# Reading a minibinder's interface through its mutations

The target is a bacterial dinitrogenase iron-molybdenum cofactor biosynthesis domain-containing protein.

Target sequence: MSARESSLDAQVDPRFGRCRYFILADPENMSFEAYPNPAADAAGGAGIKAAQFVVSKEAGAVIAGEVGPHALQALEAGKVKVYTVASGTVREVLNNYKSGKL

Starting binder: SPKRVILPFDRDGNFTKLPDGTLAPRYDEKEGAVYIAKLLDPNDPSKLEMKNYSPNSPKYEEAMRIYRAAEAAAQ

Predicted starting complex, target first:
Amino acid sequence: MSARESSLDAQVDPRFGRCRYFILADPENMSFEAYPNPAADAAGGAGIKAAQFVVSKEAGAVIAGEVGPHALQALEAGKVKVYTVASGTVREVLNNYKSGKL
Amino acid sequence: SPKRVILPFDRDGNFTKLPDGTLAPRYDEKEGAVYIAKLLDPNDPSKLEMKNYSPNSPKYEEAMRIYRAAEAAAQ
Repeated sequence: MSARESSLDAQVDPRFGRCRYFILADPENMSFEAYPNPAADAAGGAGIKAAQFVVSKEAGAVIAGEVGPHALQALEAGKVKVYTVASGTVREVLNNYKSGKL
Repeated sequence: SPKRVILPFDRDGNFTKLPDGTLAPRYDEKEGAVYIAKLLDPNDPSKLEMKNYSPNSPKYEEAMRIYRAAEAAAQ
């Protein structure tokens, strides 16, 4: 078996609109669902399309590094709180979110 | 209590495709978690949905049962 890092030890992708996947994580138990980002291959408007996808998942927040102004407006309109964090492992970011350190 | 949160992620899927076309569940010993995936496009193995179930998840025991059944069927 190749030596691969677990998903929780993987780095957060700093891209919001063009990331390959979004994970929807439960910070209480560290479980998550990973979905392909439907906007990753969009000809244009990737940030808006990604934001619409995120809003449809009814998450309380998104944690990302590179969120453009139109995507930010869409997330705020959908009542998704936005935390701007460009780096760290999934585990580190989720722990900081859970403990209110973001 | 904190609600669920979304993070952008650049993950490589490394799931074994079974003869019936489904993806074999995986167990990660470091996390203690079960990974269950579903292929969304049979022609593009990078297009998958994945769920992990950690030991504290309410569905952990169900996920472990699925993993053990698949493991037993592969022997």

All structures and mutation effects described here are computed predictions, not measurements.

## Step 1: K3F and M50K

The binder's loop residue K3 touches target G60, while its strand residue M50 lies against target F32 and A34. What happens to binding with K3F and M50K?

Predicted binding deteriorates sharply, and the binder can no longer be placed reliably. Putting a charge against a hydrophobic patch is one plausible cause. The start remains the running best.

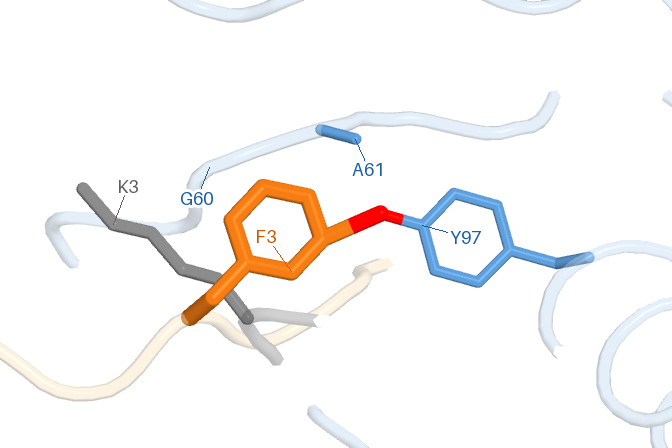
K3F near target G60, A61 and Y97, with the old side chain gray, the new one orange and target residues blue. Throughout, dashed lines are the polar contacts of just the one model drawn; a bond that most other predictions lack is treated as absent in the text.

## Step 2: F9L and M50K

F9, on the binder's first strand, contacts target S7, A10, Y21, I23 and V90. What comes of combining F9L with M50K?

A large predicted reduction, again without a dependable structure. Suspicion falls on the shared M50K, though it is never tested alone.

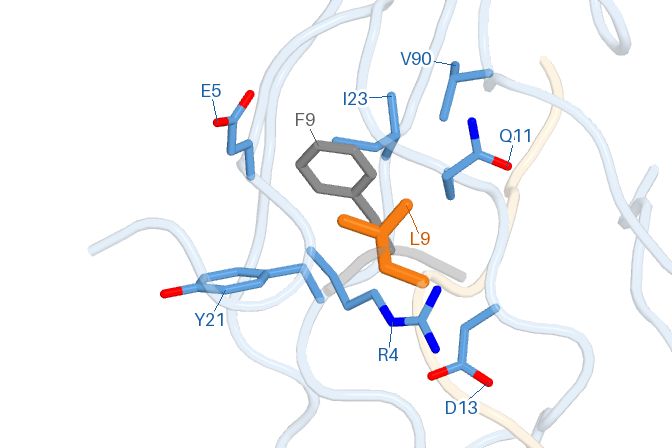
F9L near target Y21, I23 and V90.

## Step 3: K3P and D12P

In the binder's loops, K3 touches target G60 and D12 forms a salt bridge with target R20. Do K3P and D12P strengthen binding?

Yes, predicted binding strengthens, and this becomes the running best. The backbones of P3 and P12 hydrogen-bond to target Y97 and S7 respectively, and P12 rests against target Y21. Proline's rigidity may steady both loops.

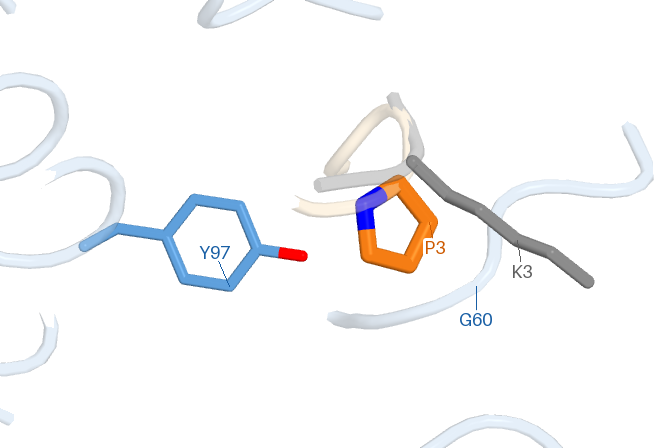
K3P near target G60 and Y97.

## Step 4: F9V and S54P

Binder F9 reaches across target Y21 and I23 to V90, and loop residue S54 hydrogen-bonds to the backbone of target N29. What happens with F9V and S54P?

Binding probably improves, and both are carried forward. V9 keeps the contacts with Y21 and I23, while P54 meets target S31. Valine's preference for strands, or a stiffer loop, may outweigh the lost reach.

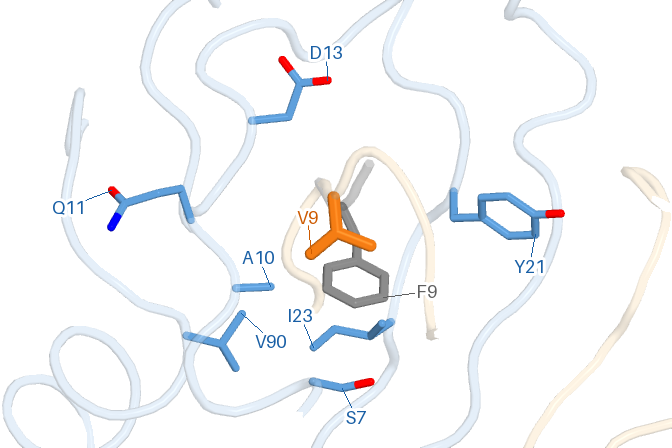
F9V near target A10, Y21, I23 and V90.

## Step 5: V5Y and M50L

The binder's strand residue V5 nestles among target A61, V62, I63 and Y97, and its M50 covers target F32 and A34. What is the outcome of V5Y and M50L?

A large reduction in predicted binding. Y5 hydrogen-bonds to Y97 but leaves V62 and I63, and L50 loses its packing against A34. Either side chain may be the wrong shape for its site.

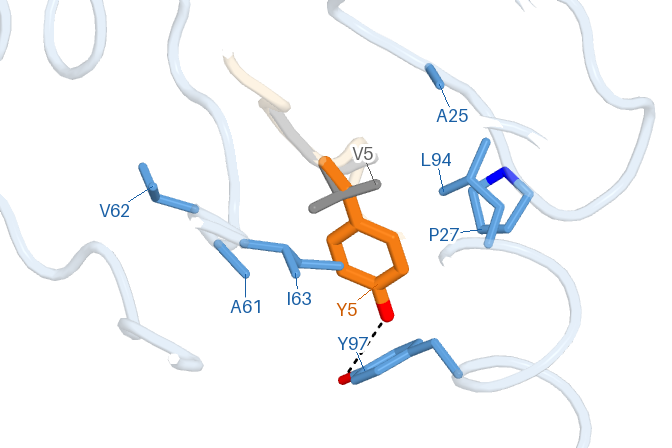
V5Y near target P27, V62, I63 and Y97.

## Step 6: L7F and K47F

The binder's strand residue L7 sits against target I23, I63 and L94, while its loop residue K47 only grazes target Y21 and P36. Do L7F and K47F strengthen binding?

No, modelled binding gets much weaker. F7 adds target V12, V90 and V93 to its neighbors, and F47 leans on P36. These gains don't explain the decline, though the ring at position 7 may crowd its pocket.

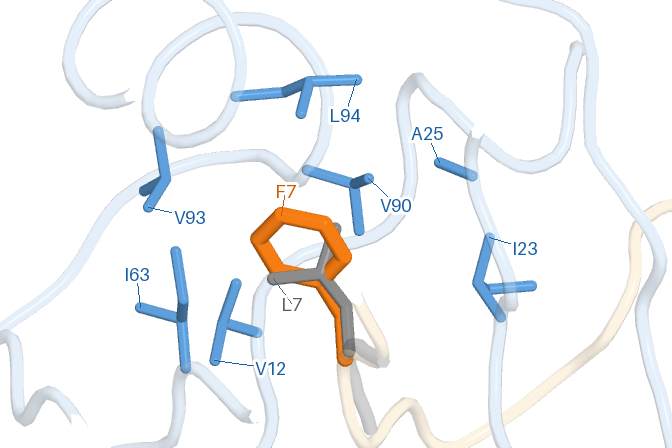
L7F among target V12, I63, V90, V93 and L94.

## Step 7: L7I and S57T

Binder L7 occupies that hydrophobic pocket, and loop residue S57 brushes target N29 and S31. What happens with L7I and S57T?

Binding probably stays level, so the running best stands. I7 reaches the same residues as phenylalanine, and T57 settles against N29. The pocket seems to tolerate another aliphatic side chain of leucine's size.

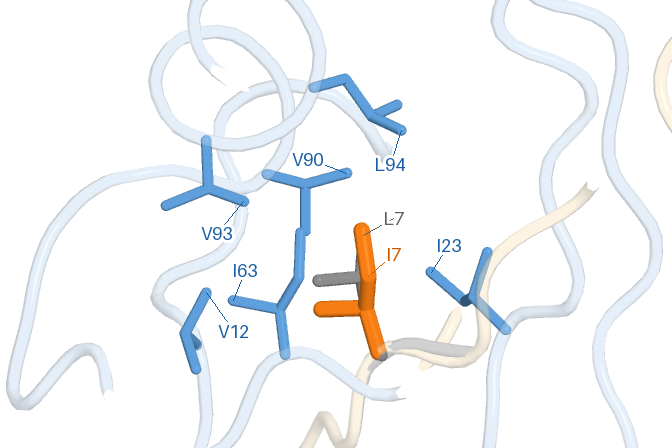
L7I among target V12, I63, V90, V93 and L94.

## Step 8: R4G and L7F

The binder's loop residue R4 lies along target L24, A25 and D26. What comes of R4G together with L7F in the pocket?

A predicted reduction. G4 keeps only the backbone hydrogen bond to target G60, and F7 makes its earlier contacts. A second decline with L7F suggests that the ring fits poorly, though losing arginine's packing could contribute.

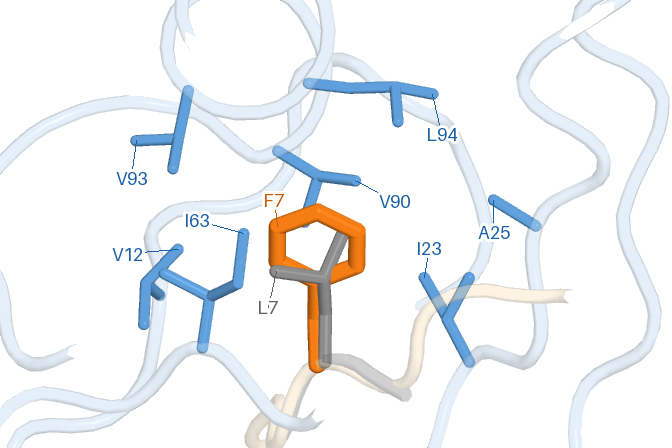
L7F near target I23, I63 and L94.

## Step 9: K30E and L40H

In the binder's loops, K30 forms a salt bridge with target D9 while sitting near target R91, and L40 touches target P36. Do K30E and L40H strengthen binding?

No, predicted binding is far weaker. Neither new residue holds a stable contact. Glutamate might have suited R91, but it gives up the bridge and may repel D9. The lost leucine contact could also matter.

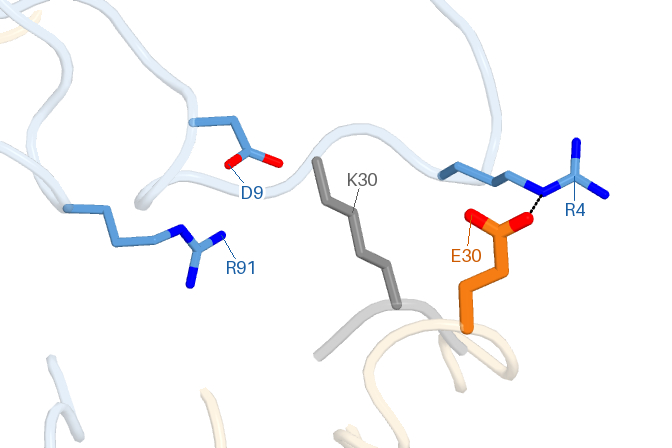
K30E near target R4, D9 and R91.

## Step 10: R4Q and K51M

Binder R4 runs along target L24 to D26, and strand residue K51 lies against target E33. What happens with R4Q and K51M?

Binding probably deteriorates greatly. Both replacements keep those contacts, so local packing offers no explanation. Removing positive charges near the acidic D26 and E33 is one possibility.

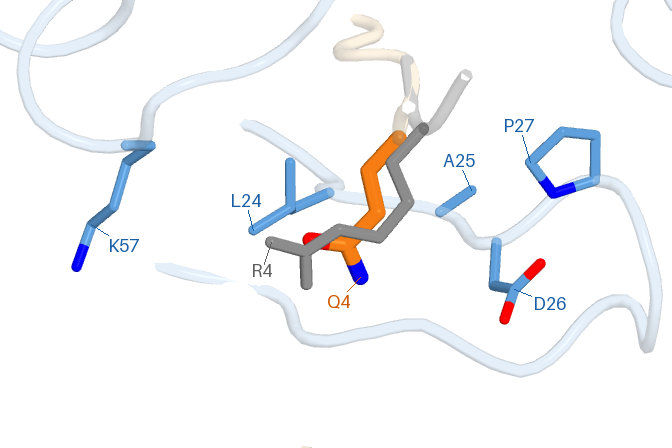
R4Q near target L24, A25 and D26.

## Step 11: Y35Q and L48Y

On the binder's third and fourth strands, Y35 touches target S7, and L48 only skims target Y21, A34 and P36. What is the outcome of Y35Q and L48Y?

A large predicted improvement, giving a new running best. Q35 hydrogen-bonds to S7, Y48 rests against Y21, and binder D28 gains a hydrogen bond to target S6. A polar partner for serine and an aromatic partner for tyrosine may both help.

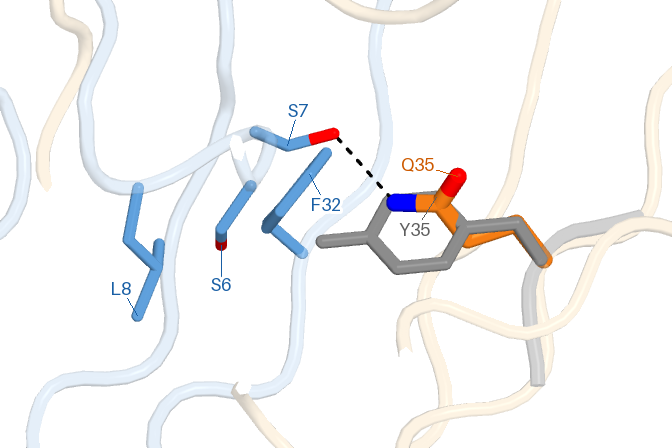
Y35Q near target S6, S7, L8 and F32.

## Step 12: V9N and P12F

Binder V9 and P12 both contact target Y21 and I23, and P12's backbone hydrogen-bonds to target S7. Do V9N and P12F strengthen binding?

No, computed binding gets weaker. N9 adds a backbone bond to target R20 but loses its packing against Y21. F12 reaches target F32 but loses the S7 hydrogen bond. A polar group on a hydrophobic surface, or a looser loop, could be responsible.

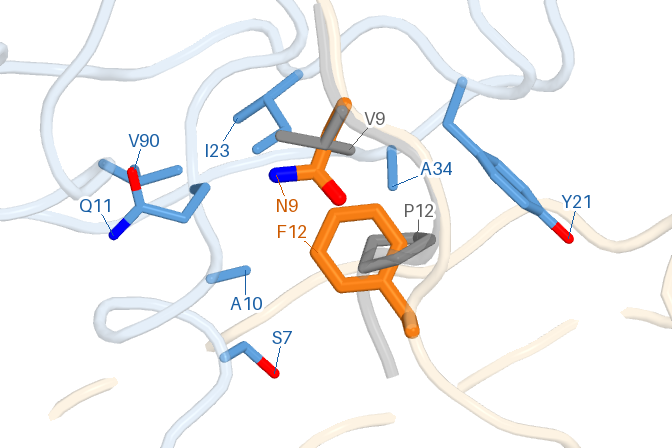
V9N and P12F near target S7, Y21, I23 and A34.

## Step 13: P8K and R11M

The binder's strand residue P8 sits among target V12, D13, C19, F22 and A64, while its loop residue R11 hardly reaches the target. What happens with P8K and R11M?

Binding probably deteriorates. K8 hydrogen-bonds to the target backbone from D13 to R15, and M11 stays peripheral. Those bonds may not repay the cost of partly burying a charge.

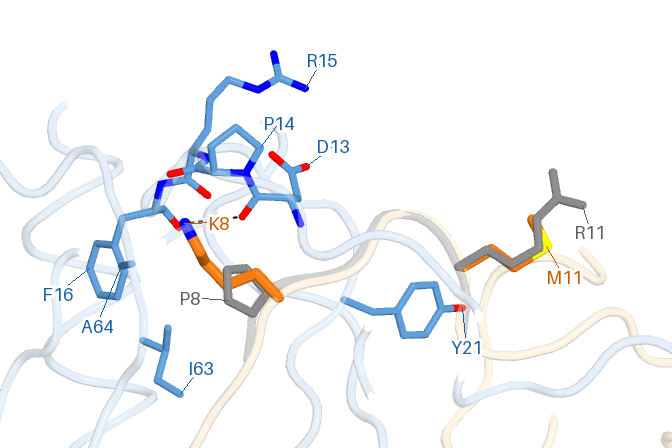
P8K and R11M with target D13, P14, R15 and Y21.

## Step 14: I6N and V9T

On the binder's first strand, I6 contacts target F22, L24, V54, A59 and V62, and V9 contacts target Y21 and I23. What comes of I6N and V9T?

A predicted reduction. N6 loses F22, L24 and A59, whereas T9 keeps valine's contacts and hydrogen-bonds to the backbone of target Q11. An amide in the oily pocket around position 6 seems the likelier cause.

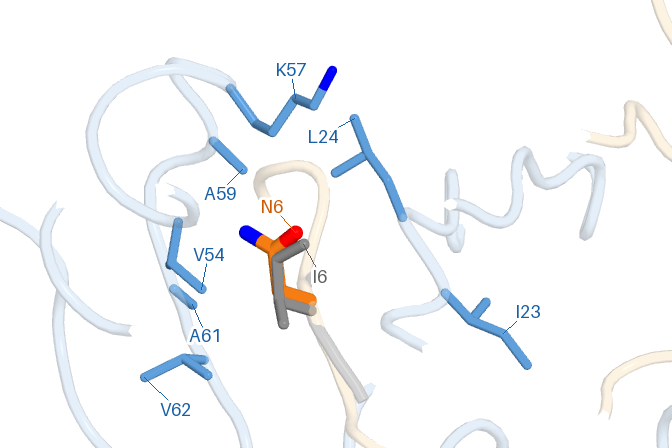
I6N near target L24, V54, A59 and V62.

## Step 15: P2S and I6M

The binder's loop residue P2 touches target P27, Y97 and K98, and its I6 fills that oily pocket. Do P2S and I6M strengthen binding?

No, predicted binding stays about the same, and neither is kept. S2 makes no lasting contact, while M6 retains isoleucine's partners and adds target K57. Both mutations may be tolerated, or their effects may cancel.

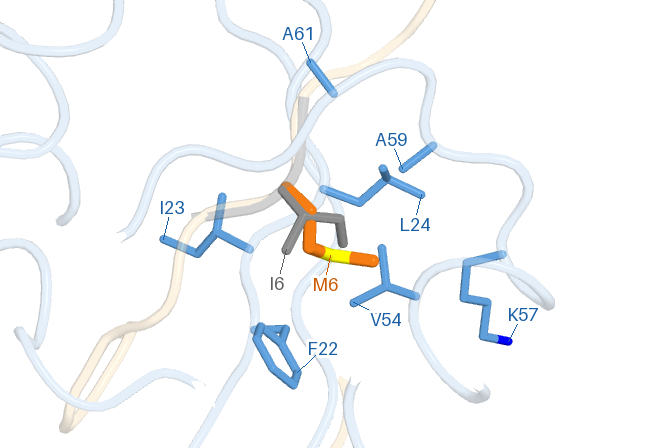
I6M near target F22, L24, V54 and K57.

## Step 16: G13M and D28A

The binder's loop residue G13 grazes target M1 and S7, and its strand residue D28 hydrogen-bonds to target S6 and the S7 backbone. What happens with G13M and D28A?

Binding probably deteriorates sharply. Both new residues scarcely meet the target, and binder P12 loses its bond to S7. Alanine cannot replace aspartate's hydrogen bonds, and replacing glycine may distort the loop, so either could contribute.

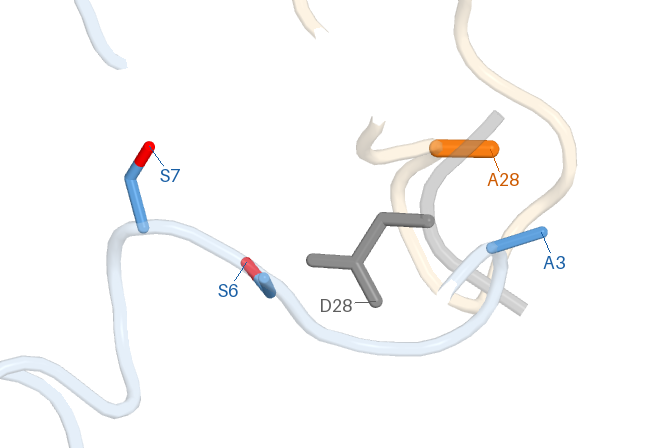
D28A near target A3, S6 and S7.

## What this target wants

The overall best comes from step 11 and carries K3P, F9V, D12P, Y35Q, L48Y and S54P. It is predicted to bind far better than the start, with a confidently modelled interface.

Final binder: SPPRVILPVDRPGNFTKLPDGTLAPRYDEKEGAVQIAKLLDPNDPSKYEMKNYPPNSPKYEEAMRIYRAAEAAAQ

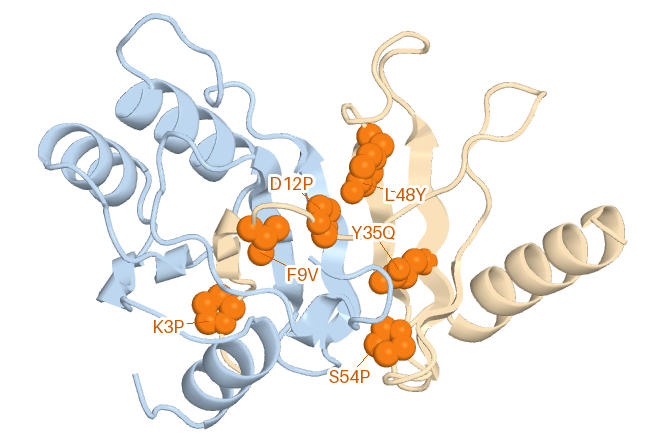
The final complex, with the target pale blue, the binder pale orange and side chains that differ from the start as orange spheres.

The predictions favor a binder whose residues 4 to 9 pair with the target's backbone and offer moderately sized hydrophobic side chains: valine at 5 and 9, isoleucine or methionine at 6, leucine or isoleucine at 7, and proline at 8.

Around that strand, they favor binder prolines at 3, 12 and 54, and hydrogen-bonding D28 and Q35 facing target S6 and S7. Binder Y48 and M50 cover target Y21 and F32, while positive charges at 4, 30 and 51 sit near acidic target residues.

Because mutations come in pairs, each preference remains an inference. The predictions argue against aromatic rings at binder positions 5 and 7, asparagine at 6 or 9, lysine at 8 or 50, and removing the polar and charged contacts around the hydrophobic center.